A single tryptophan stood at one edge of this site on a bacterial acyltransferase, beside a surface of glycine-rich loops and short strands studded with hydrophobic side chains. The binder was a 67-residue miniprotein. Every structure and outcome described here was computed, and none was measured.

Target sequence: MGPISIGSGTLITGYVSVTDIEHAYHAIDVPILEQPSVWKETRIGRNCFLGMGARVQAGTILGDGCIVGANAVVRGEFPPYSVIVGAPGRVVKRYTPESGTWQRVASTHSIESSS

Starting binder: QNPYYRMPPGNSQQDIDRFIEQLKGLSSSQLRSLRDTIKRYLAVMDDDSDEVRMLRRIAKRMDAMLQ

The binder's N-terminal loop ran along target G9 to I12, pairing backbone to backbone. Its second helix lay across target L11, F49 and I67 and reached the tryptophan, W102, while its third helix met target T13, F49 and M52. Each variant was made from the baseline, meaning the best design so far, and compared with it. Substitutions always refer to the binder.

We began with R6E+P9Y+L34W+R40F. R6 had rested on target I12, P9 on Y15 and L34 on L11, while R40 hydrogen-bonded to the target's N47 backbone and lay against W102. The variant scored far below the baseline, and no reliable binding mode emerged. Phenylalanine cannot supply arginine's hydrogen bond, and tryptophan may have crowded L11, but no substitution could be blamed individually.

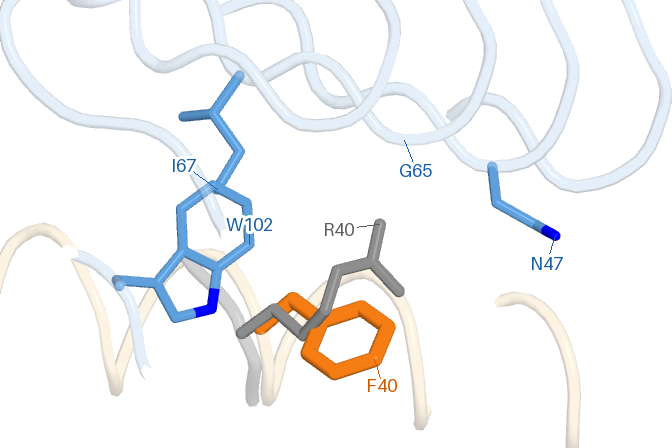
R40F near target N47, G65, I67 and W102, with the old side chain in gray, the new one in orange and target residues in blue. These views use one predicted model apiece and draw its polar contacts as dashes; the text counts only contacts that most of the models share.

L55N changed a third-helix leucine that packed against target F49. The calculation strongly favored it, and it became the baseline. Asparagine still touched F49. Elsewhere, binder L34 gained contact with target G9 and binder T37 with L11, while binder V44 lost its backbone hydrogen bond to K93. The smaller side chain may have let the helices settle differently, though the contacts hardly explain so large a gain.

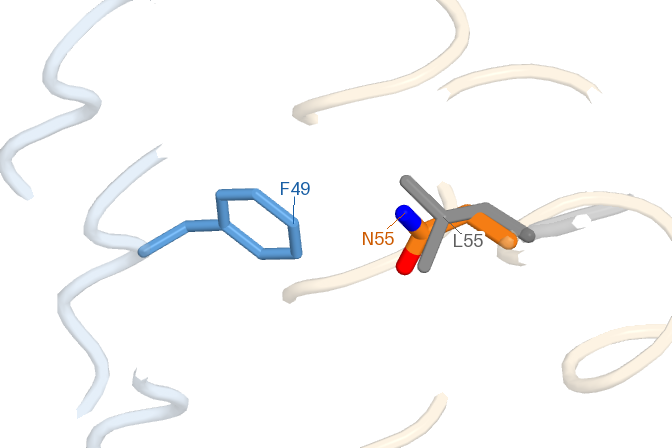
L55N beside target F49.

Next came Y5W+P8K+S33D+I38T. Y5 had covered target G9 and paired its backbone with T10 and I12, P8 had no lasting contact, S33 hydrogen-bonded to N47, and I38 leaned on L11. This combination fell far below the baseline. W5 kept the backbone pairing but left G9, D33 lost the hydrogen bond, and T38 only brushed L11 and F49. Although binder T37 picked up F49, these losses together probably outweighed it.

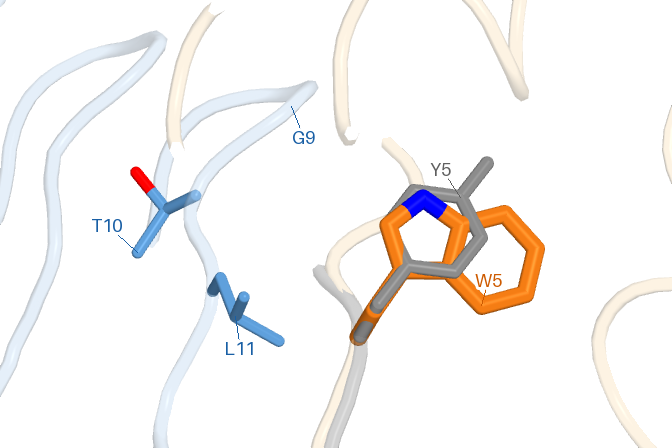
Y5W with target G9, T10 and L11.

R6K replaced a loop arginine that by now only grazed target I12. The variant scored level with the baseline. Lysine kept the positive charge and the same faint contact, so the guanidinium group seemed dispensable.

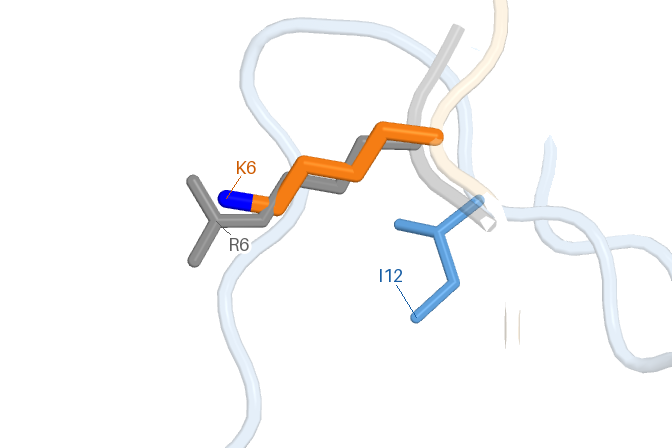
R6K beside target I12.

P3N altered a loop proline whose backbone hydrogen-bonded to target G9. The calculation was indifferent. Asparagine preserved the bond and added packing on target S8, suggesting that the main chain did the useful work here.

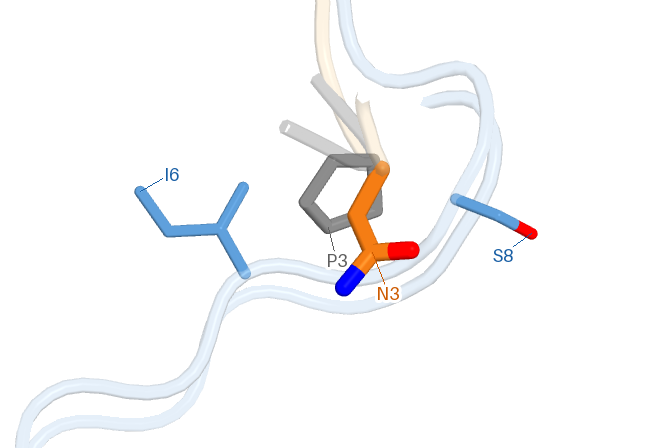
P3N near target I6 and S8.

In the second helix, T37V swapped a hydroxyl for a methyl group on a residue that touched target L11. It scored below the baseline. Valine packed against target N47 and F49 instead of L11. The two side chains are nearly the same shape, so either threonine's polarity or its position against L11 may have mattered.

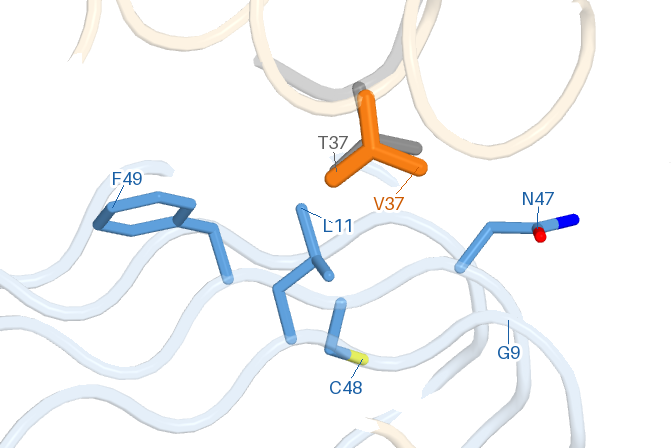
T37V among target G9, L11, N47, C48 and F49.

Y41F removed the hydroxyl from a second-helix tyrosine lying on target F49 and I67. The calculation disfavored it. The ring held on to F49 but lost I67, and binder E51 stopped packing on target G51. The hydroxyl had no identified hydrogen bond to the target, but it may have helped position the ring.

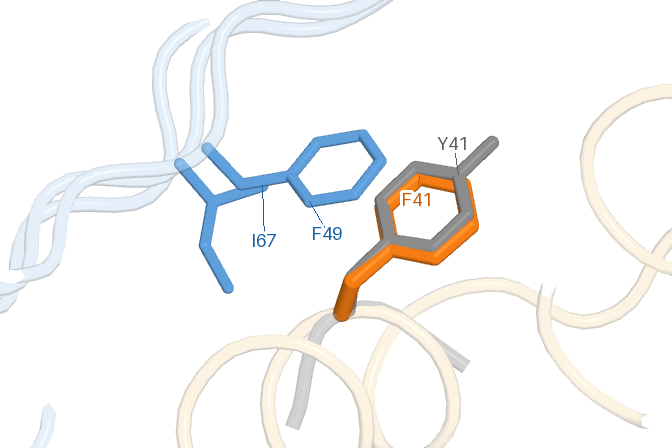
Y41F with target F49 and I67.

M7L+P9G+I38V+N55A touched the loop and both contacting helices. M7 had packed on target L11 and T13 and paired with the I12 backbone, P9 skimmed M52, I38 met L11, and N55 met F49. The result was about even with the baseline. L7 kept methionine's contacts and added F49, V38 drew back from L11, and G9 and A55 of the binder had no persistent partners. Binder T37 gained target N47, and binder E51 gained packing on T13. Gains may have offset losses, but direct contact from position 55 did not appear essential.

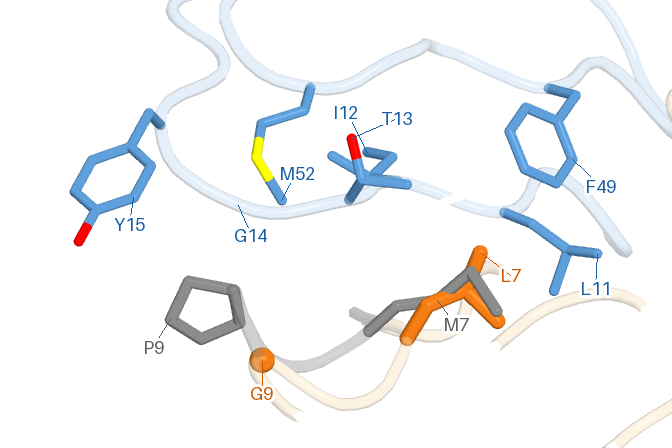
M7L and P9G near target L11, I12, T13, G14, Y15, F49 and M52.

P9T replaced that same loop proline, with its light touch on target M52. The variant scored neither above nor below the baseline. Threonine just reached target G14 and M52, as might be expected at the rim of an interface.

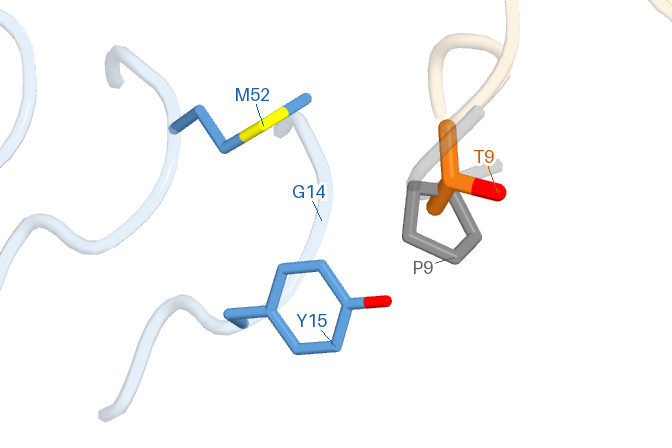
P9T near target G14, Y15 and M52.

Y5R put a positive charge in place of the tyrosine that covered target G9 and paired with T10 and I12. It was heavily disfavored, and the binder could not be placed with confidence. Arginine has the same backbone groups, so the side chain evidently mattered. A flexible, charged residue may be poorly suited to sheltering this pairing from water.

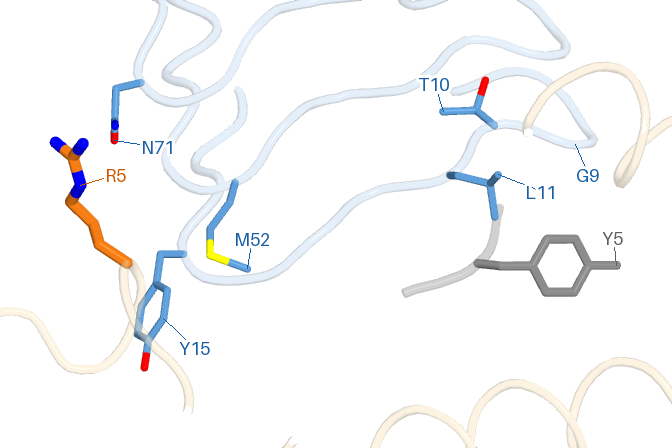
Y5R, with the variant laid onto the earlier design's pose, near target G9, T10, L11, Y15, M52 and N71.

P3Q+Y5T+P8R+E51I changed both backbone-paired residues P3 and Y5, along with the unengaged P8. It also replaced E51, a third-helix residue that hydrogen-bonded to target T13 and the M52 backbone and packed on G51 and M52. This variant scored far below the baseline and gave no dependable complex. Isoleucine cannot make glutamate's side-chain hydrogen bonds, but the change at position 5 was an equally plausible cause.

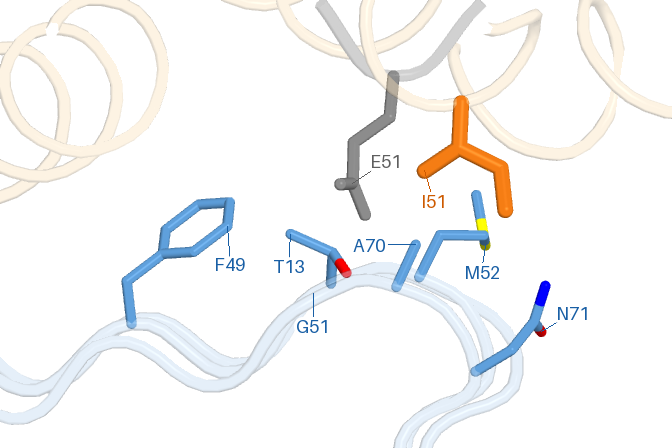
E51I among target T13, F49, G51, M52, A70 and N71.

M45S shortened a methionine, in the loop after the second helix, that hovered at the edge of target I67, G69, V83 and V85. The calculation showed no preference. Serine made no sustained contact, which implied that methionine had gained little from this hydrophobic patch.

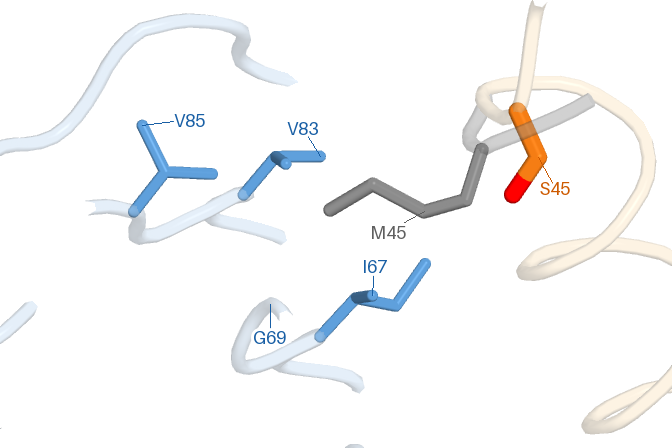
M45S near target I67, G69, V83 and V85.

Y41V put a small branched side chain where the tyrosine lay on target F49 and I67. It landed far below the baseline. Valine still touched both, but binder E51 lost its hydrogen bond to target T13. Both substitutions here had thus disturbed E51, hinting that the complete tyrosine helped organize its neighbors.

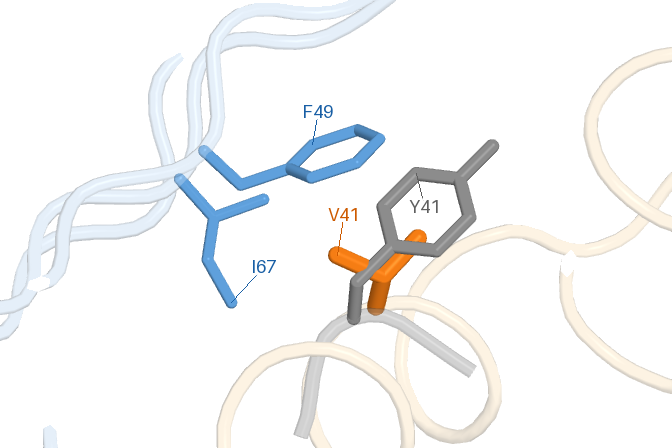
Y41V with target F49 and I67.

R6M removed the charge from the arginine that skimmed target I12. The variant matched the baseline. Methionine packed more fully on I12 to no computed benefit, so this position apparently needed neither the charge nor the extra contact.

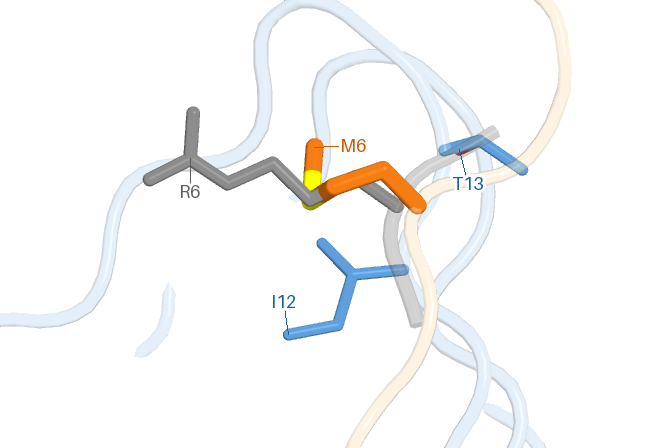
R6M beside target I12 and T13.

We then came to P3N+R6K+P9T+M45F. P3 had paired with target G9, while R6, P9 and M45 made only glancing contacts, with I12, M52 and the patch around V83 respectively. The variant scored above the baseline and replaced it, carrying all four substitutions forward. N3, K6 and T9 behaved much like their predecessors, but F45 packed on target G69, V83 and V85. The first three had each been neutral alone, so the likeliest explanation was a rigid, broad ring covering a patch that methionine had scarcely reached. M45F was never tested alone, however.

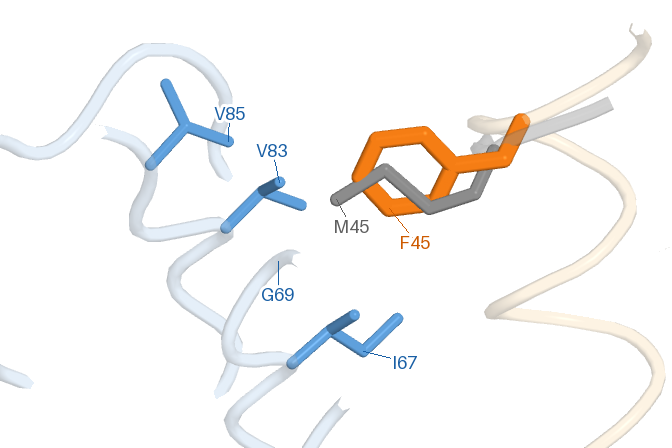
M45F with target I67, G69, V83 and V85.

N2P changed a residue near the binder's N-terminus that had no regular partner on the target. It scored on a par with the new baseline. Proline was just as detached, presumably lying outside the interface.

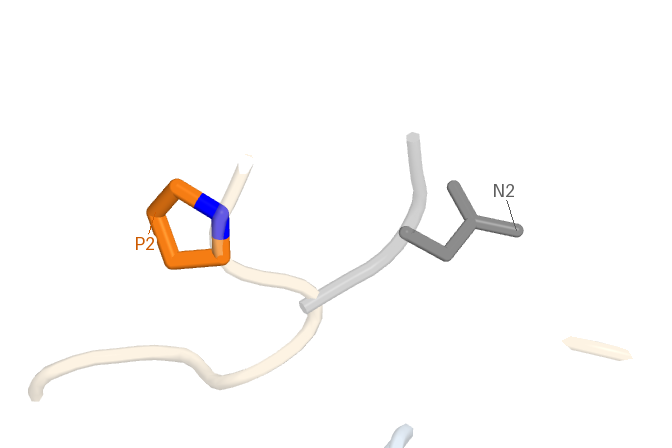
N2P, with the old binder laid onto the new pose and no target residue close enough to be drawn.

In Y5L+S33T+L34A+A43Y, the outgoing Y5 had covered target G9, S33 had hydrogen-bonded to N47, L34 had packed on G9 and L11, and A43 had brushed W102. The calculation neither favored nor disfavored the set. L5 kept the backbone pairing and packed on L11, T33 traded the hydrogen bond for packing, A34 almost let go of L11, and Y43 settled against W102. New packing may have compensated for what was lost. At least in this company, position 5 did not require an aromatic ring.

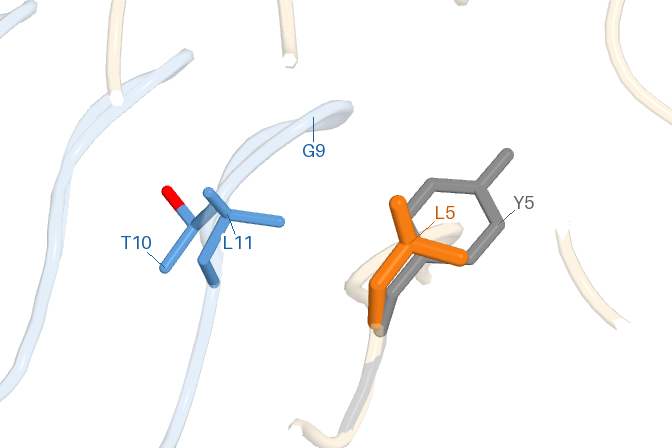
Y5L with target G9, T10 and L11.

N2W+M7S+S33L+E51M changed the detached N2 and three interface residues. M7 had packed on target L11, I12 and T13, S33 had hydrogen-bonded to N47, and E51 to T13 and M52. The calculation strongly disfavored the variant and found no convincing placement. Losing hydrophobic cover in the loop together with polar anchors on both helices was a plausible cause, though their shares could not be separated.

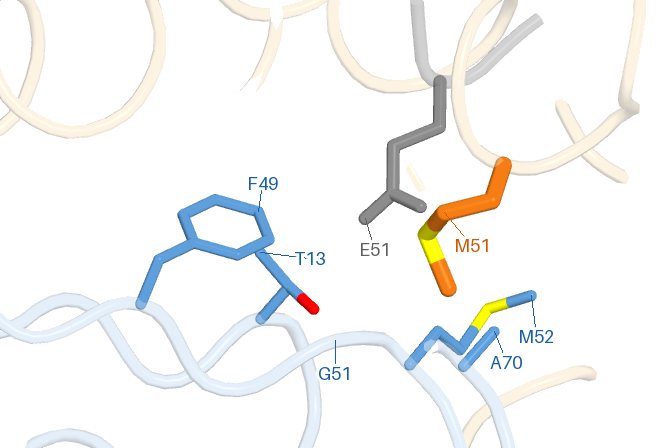
E51M among target T13, F49, G51, M52 and A70.

The best design overall carried P3N+R6K+P9T+M45F+L55N. It scored far above the starting binder, and its interface was predicted with confidence.

Final binder: QNNYYKMPTGNSQQDIDRFIEQLKGLSSSQLRSLRDTIKRYLAVFDDDSDEVRMNRRIAKRMDAMLQ

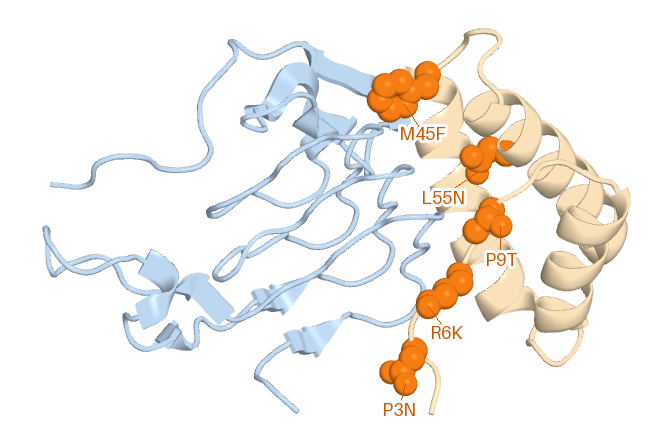
The whole final complex, with the target in pale blue, the binder in pale orange and side chains that differ from the start as orange spheres.

So what did this target want? The predictions favored a loop pairing its backbone with target G9, T10 and I12 through binder positions 3, 5 and 7. Y4 packed alongside, with tyrosine at 5 and methionine at 7, and leucine was tolerated at either within larger sets of substitutions. On the helices, they favored L34, T37 and I38 around target L11, tyrosine at 41 over F49 and I67, and asparagine rather than leucine at 55. Phenylalanine at 45 probably helped by covering target G69, V83 and V85, next to binder V44.

The favored designs also kept R40, bonded to the target's N47 and G65 backbone and lying against W102, and E51, bonded to T13 and M52, although both were only ever replaced in combination. Positions 2, 6 and 9 offered some freedom. The calculation argued against arginine at 5, valine at 37, and trimming the tyrosine at 41, even by just its hydroxyl.